A nanobody against a bacterial transcriptional regulator

We began with a nanobody of 115 residues, modelled against a helix and the following loop of a bacterial transcriptional regulator. Plausible as they may seem, all the structures and binding effects here were computed, and none was measured.

The target: MPTISMFYGILVLMFYRDNRRHHLPHIHVRYQGVEAAIAIDDGRIFDGELPPKQLKMVQAWIEIHKEELMVDWELAVNGEDPFRIAPLQ

The starting design: QLQLVESGGGLVQAGGSMRLSCAASRNFDVNYMGWHRQAPGKQRELVAKIYKDRTAYADSVKGRFTISRDNTKNTVYLQMNSLKVEDTAVYYCAAILKSDLQLYWGQGTQVTVSS

Structure prediction before any mutation:
Amino acid sequence: MPTISMFYGILVLMFYRDNRRHHLPHIHVRYQGVEAAIAIDDGRIFDGELPPKQLKMVQAWIEIHKEELMVDWELAVNGEDPFRIAPLQ
Amino acid sequence: QLQLVESGGGLVQAGGSMRLSCAASRNFDVNYMGWHRQAPGKQRELVAKIYKDRTAYADSVKGRFTISRDNTKNTVYLQMNSLKVEDTAVYYCAAILKSDLQLYWGQGTQVTVSS
């Protein structure tokens, strides 16, 4: 269960081989007991929930690091460790 | 279509050195490059990877192998020093093409380390 970033109490994760259940490139985020699966392409939640403020921060972070996130996704679906990504500042 | 061409493999004595090269074909821009290997009867494993200025290595090769790249040539290198018999494997180049963000693999090059 690799953690790829953390900022403002938000934990960002990318699971190995997670394309078996959801083919859409995505991340998982955890914040104060809630969890969401978020698409990398447009930042939409397709499973779970996240409070609006935290969702906006994750969406901004996704846009800043989109190429790096897609590289990490491709590595993770092949069972490789993703690189850590700089937190939102 | 993107092709990855490995070179530099062959036979080497234990304790020796060898340098592998992998060139991405013309007019294709790649961002991630890496080396994997597969020994007979074993699963393919990561050896080394590079993305921008970041590198990572398998524990079994740390301190002995060095990955580097020349972005002007779309080429990645693997310098292998202090080679051991257990380094014997087919070594595969991998790259992610910027235009589609998909992972591509080379055909592999055999490295054989004799004692």

Numbering runs sequentially along each chain, without an antibody scheme. In the binder's CDR1, N31 hydrogen-bonded to target E67, while Y32 lay against V71, L75 and F83. In CDR2, K49, Y51 and R54 gathered around target F83, with Y51 also reaching E68 and V71. In CDR3, I96, L101 and L103 covered target M70, V71 and E74, and framework H36 hydrogen-bonded to target E80. So the nanobody sat on a hydrophobic strip bordered by glutamates. Each round mutated the best binder so far, which we will call the baseline.

1. We start with I96H+Q102V, both in CDR3. I96 had rested on target V71 and E74, while Q102 only grazed E74. In this binder, the pair sharply reduced predicted binding. The variant could not be placed reliably on the target, so there were no new contacts to inspect. A polar histidine may have suited V71 poorly, but we could not separate the two mutations. Neither was kept.

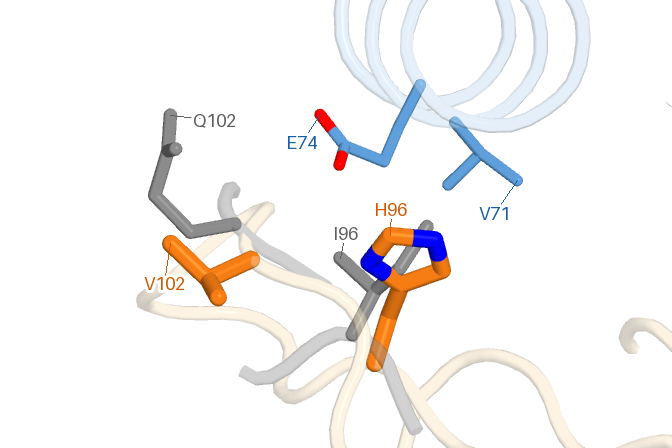
I96H+Q102V beside target V71 and E74, with old side chains in gray, new ones in orange and target residues in blue. Dashes in these pictures mark polar contacts in a single prediction; the description keeps to bonds found in a majority of the models.

2. R54G removed a CDR2 side chain that had formed a salt bridge with target E68, leaned on F83 and hydrogen-bonded to the backbone of R84. With this mutation, the binder was predicted to bind the target about as before. Glycine made no lasting contact, which suggested that the arginine's interactions added little net benefit, perhaps because water competed for the polar groups. The baseline stood.

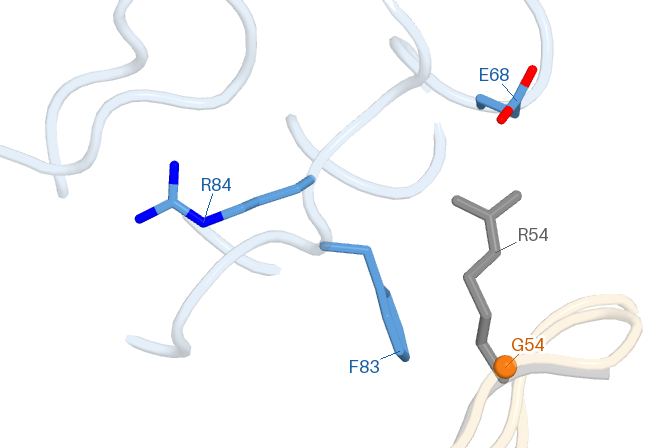
R54G with target E68, F83 and R84.

3. K52G+K98R changed two lysines, in CDR2 and CDR3 respectively, that had each just brushed target E67. Predicted affinity after the pair was essentially unchanged. G52 had no stable contact, while R98 formed a salt bridge with E67. Either both mutations mattered little or their effects cancelled, and we stayed with the starting design.

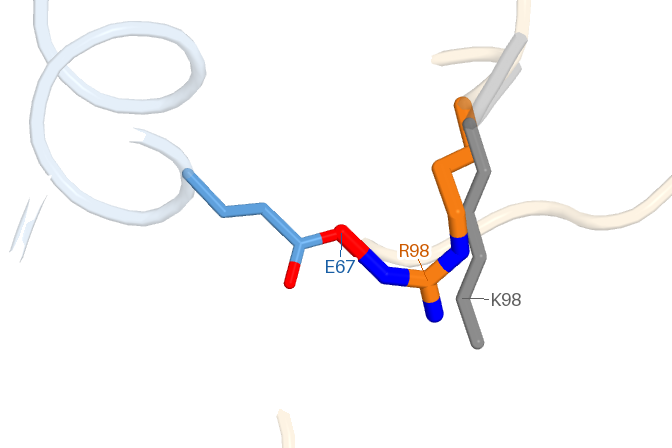
K98R beside target E67.

4. L101F put an aromatic ring in CDR3, where leucine had touched only target M70. In this binder, the mutation boosted predicted binding, and it entered the baseline. F101 lay across E67, M70 and V71, so its broad, nonpolar face probably covered the helix more fully. Elsewhere, binder K52 gained a salt bridge with target E67 and binder I96 reached target L75, while N31 lost its hydrogen bond to E67.

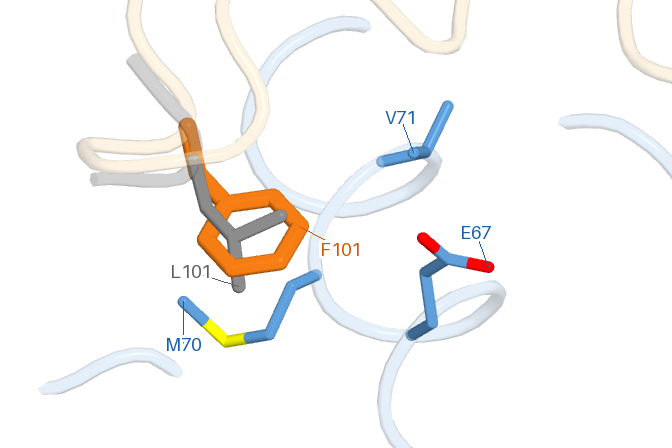
L101F with target E67, M70 and V71.

5. F101H exchanged that phenyl ring, with its contacts to target E67, M70 and V71, for an imidazole. The binder was now expected to bind the target less readily. H101 held on to M70 alone, and the return of the hydrogen bond from binder N31 to E67 did not compensate. A smaller, more polar ring was probably a poorer cover for this patch, so F101 stayed.

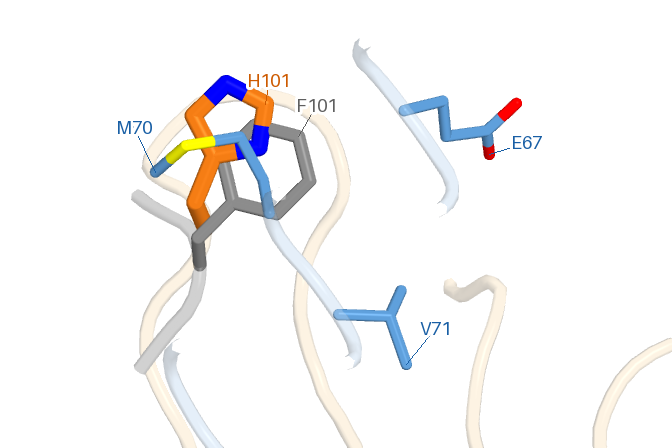
F101H with target E67, M70 and V71.

6. K98R came next, on its own. In this baseline, K98 already formed a salt bridge with target E67. Computed affinity after the mutation was about the same. Arginine kept the bridge and also pressed against E67, while binder N31 gained a hydrogen bond to that glutamate and binder Y51 lost one. Either positive side chain seemed adequate, and the lysine remained.

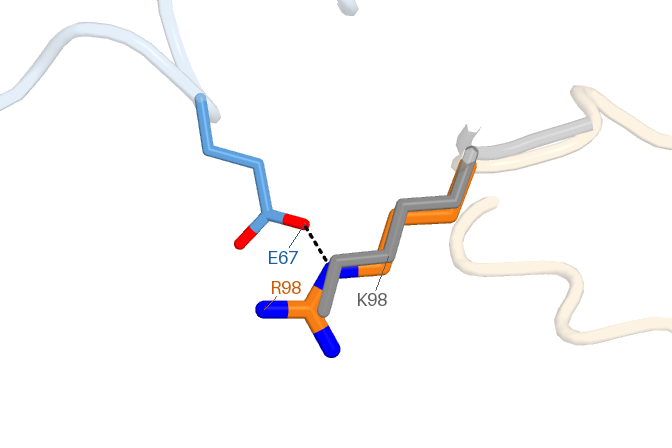
K98R and target E67.

7. F101V placed a short, branched side chain where phenylalanine had spanned target E67, M70 and V71. In this binder, it reduced modelled binding. V101 retained only M70, although binder N31 picked up contacts with E67 and V71, including a hydrogen bond to E67. Hydrophobicity alone was apparently not enough without the reach to cross the patch, and the baseline was unchanged.

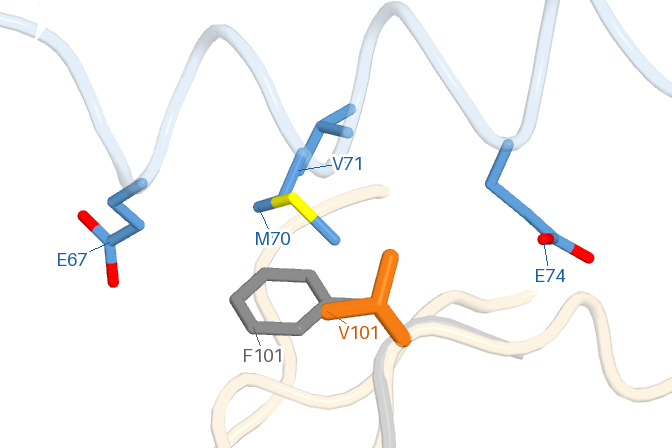
F101V with target E67, M70, V71 and E74.

8. I50L+Q102K altered two marginal positions: I50 in CDR2 had skimmed target F83, and Q102 in CDR3 had skimmed target E74. Carrying both, the binder was predicted to bind more readily, and it became the baseline. L50 remained marginal, whereas K102 made a salt bridge with E74. Binder N31 also settled against target E67 and V71, while I96 lost its contact with V71 and K98 its bridge to E67. The new charge pair was the likelier explanation, though neither mutation was tested alone.

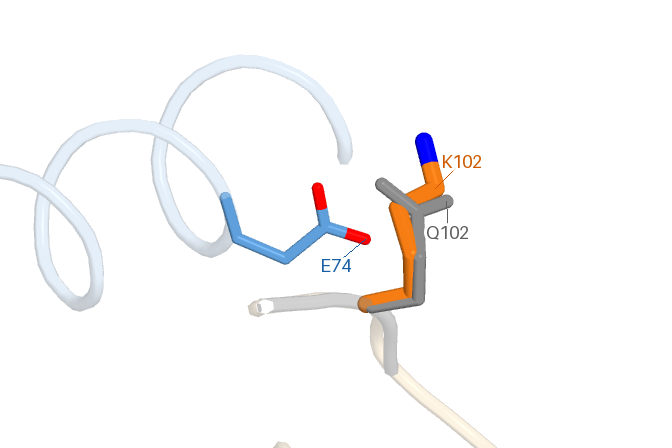
Q102K beside target E74.

9. L103M changed a CDR3 residue that had rested against target E74 and N78 and hydrogen-bonded to E74 through its own backbone. Predicted affinity afterward was much as before. Methionine reproduced all of those contacts, presumably because it offered similar nonpolar bulk and the backbone bond needed no particular side chain. L103 stayed.

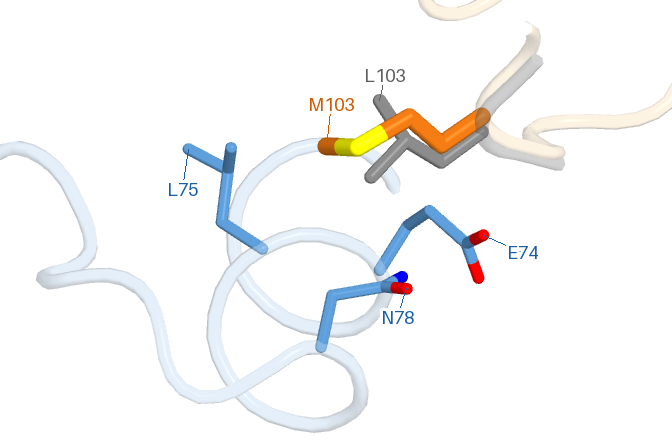
L103M with target E74, L75 and N78.

10. R54Q put a neutral amide in place of the arginine that engaged target E68, F83 and the backbone of R84. In this binder, the mutation did not appreciably alter computed binding. Q54 still touched F83 but made neither polar interaction. Together with the glycine in round 2, this suggested that the interface depended little on position 54. The baseline kept its arginine.

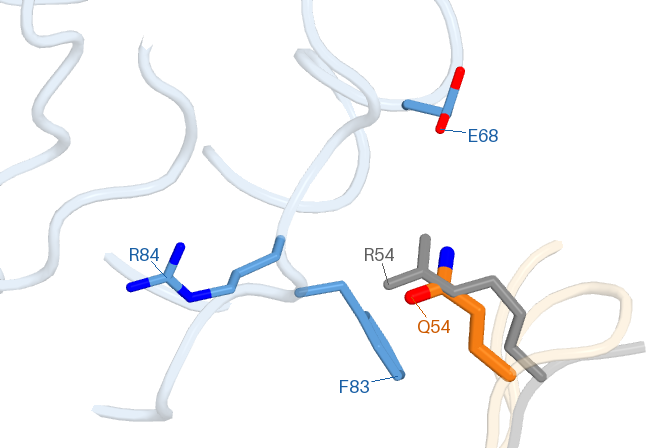
R54Q with target E68, F83 and R84.

11. Y32D+K102H replaced the CDR1 tyrosine lying on target L75 and F83, along with the lysine paired with target E74. The binder was now predicted to bind far less readily, and no dependable arrangement of the complex emerged. Aspartate would have traded an aromatic surface for a negative charge near an acidic site, and a mostly neutral histidine would have been a weak partner for E74. Either or both could have been responsible, and neither went forward.

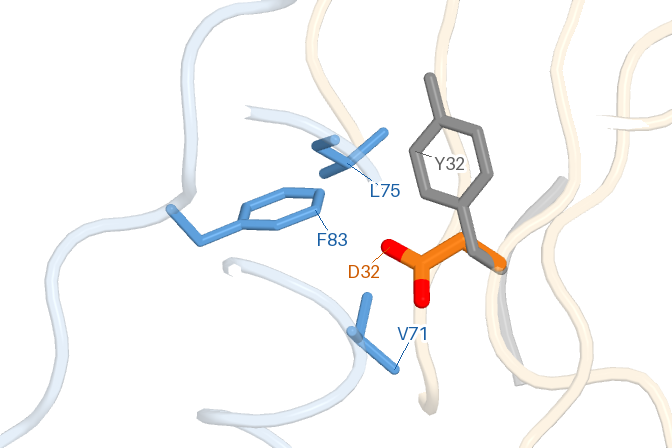
Y32D laid onto the baseline's pose, with target V71, L75 and F83.

12. F101W enlarged the ring that covered target E67, M70 and V71. Modelled affinity after this mutation was reduced. Tryptophan touched the same three residues, and binder N31 regained its hydrogen bond to E67, so the contacts did not explain the loss. The larger ring may simply have fitted less comfortably. Phenylalanine was retained.

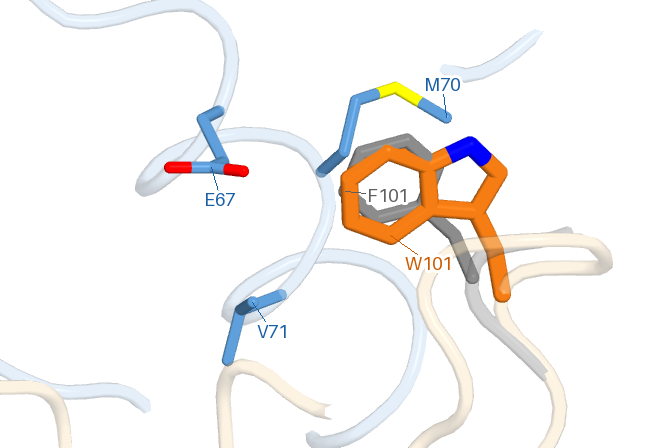
F101W with target E67, M70 and V71.

13. Y51T+F101M exchanged two aromatic residues at once. Y51 in CDR2 had hydrogen-bonded to target E67 and lain against E68, V71 and F83, while F101 had covered E67, M70 and V71. In this binder, the pair greatly reduced predicted binding. T51 kept only F83, and M101 kept M70 and V71. Losing two rings around V71 probably thinned the centre of the interface, although we could not apportion the effect. The baseline stood.

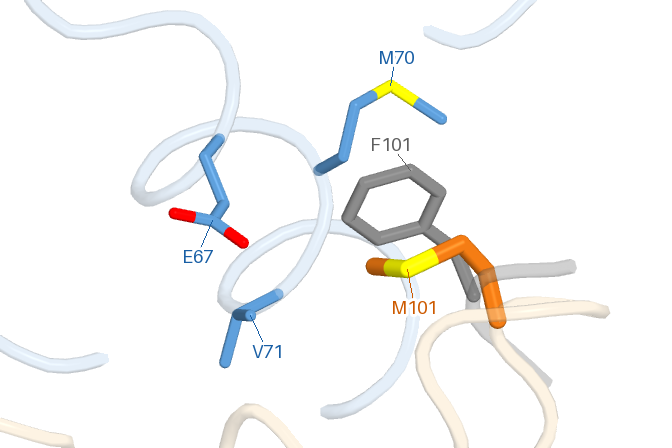
F101M with target E67, M70 and V71.

14. N31L replaced a CDR1 asparagine that, in this baseline, touched target E67 and V71 without a hydrogen bond. The binder was now expected to bind the target more readily, and the mutation was carried forward. L31 touched the same two residues, and binder K98 recovered its salt bridge with E67. Leucine is similar in size but nonpolar, so it probably suited V71 and the carbon stem of E67 better than an amide that had to shed water.

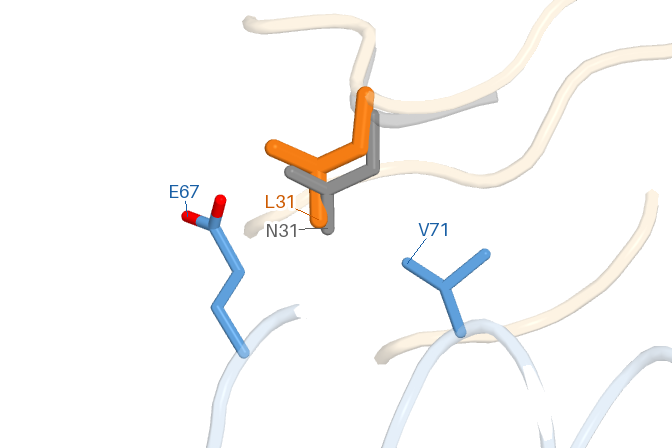
N31L with target E67 and V71.

15. Y51E introduced a carboxylate where tyrosine had hydrogen-bonded to target E67 and contacted E68, V71 and F83. Predicted affinity for the target fell. E51 still reached V71 and F83, but it sat close to the like charge of target D72. Binder K52 also lost its bridge to E67, and F101 its contact with V71. Repulsion and the missing ring probably both contributed, and Y51 stayed.

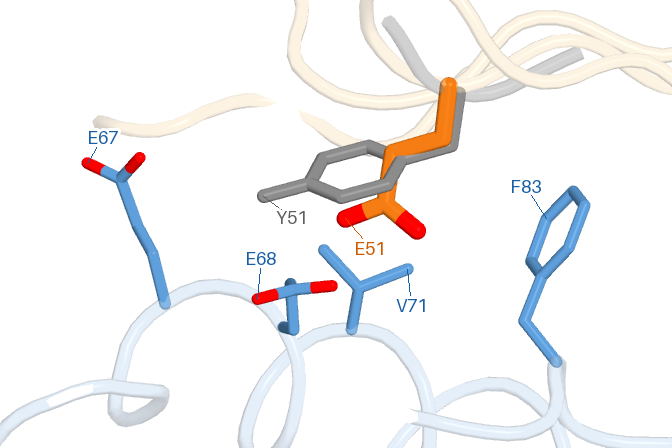
Y51E with target E67, E68, V71 and F83.

16. K98R was tried in the baseline carrying L31, where K98 formed a salt bridge with target E67. In this binder, it left computed binding about where it was. R98 made the same bridge, again suggesting that lysine and arginine were interchangeable here, and the mutation was not adopted.

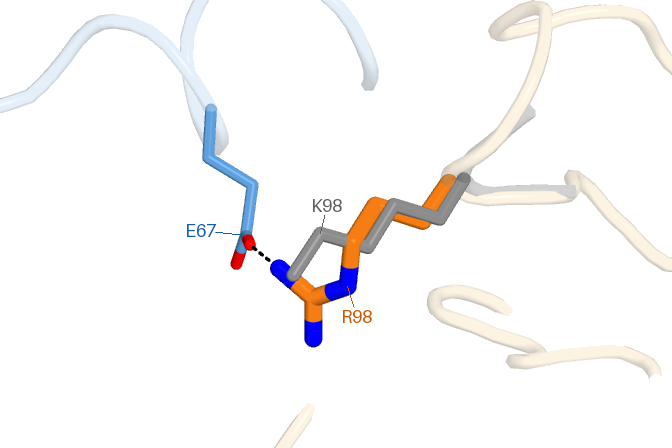
K98R next to target E67.

The best design overall was the one from round 14, carrying N31L+I50L+L101F+Q102K. Its predicted binding was far better than that of the starting design, and its interface was modelled with confidence.

Its sequence: QLQLVESGGGLVQAGGSMRLSCAASRNFDVLYMGWHRQAPGKQRELVAKLYKDRTAYADSVKGRFTISRDNTKNTVYLQMNSLKVEDTAVYYCAAILKSDFKLYWGQGTQVTVSS

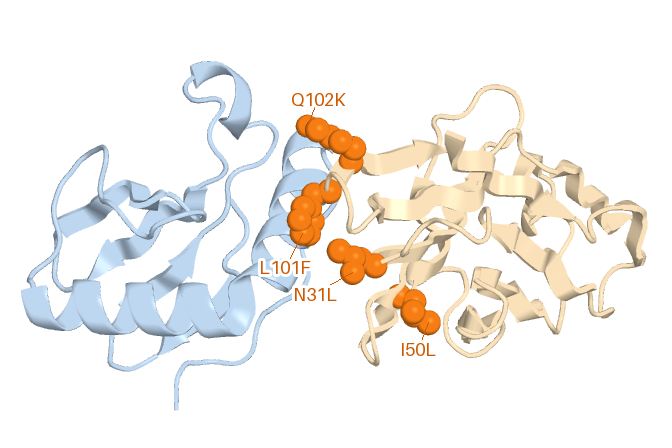
The whole final complex, with the target in pale blue, the binder in pale orange and the side chains that differ from the start as orange spheres.

So what did this target want from a binder? The predictions favored well-fitted nonpolar cover over target M70, V71, L75 and F83. At binder position 101 that meant phenylalanine, which outperformed leucine, valine, histidine and tryptophan. At 31 it meant leucine over asparagine, and at 51 a tyrosine, whose ring met the hydrophobic strip while it hydrogen-bonded to target E67. Binder Y32 and I96 also looked worth preserving, though each was only changed alongside another mutation.

Around that strip, the predictions favored positive charges facing the glutamates, notably binder K102 opposite target E74, with the caveat that it arrived together with I50L. Lysine or arginine served at 98, leucine or methionine served at 103, and position 54 tolerated even glycine, so a salt bridge was no guarantee of benefit. Binder H36 and K49 hydrogen-bonded to the target's loop but were never varied. What the predictions argued against was placing acidic residues near this already acidic surface, or trading the central aromatic rings for smaller or more polar side chains.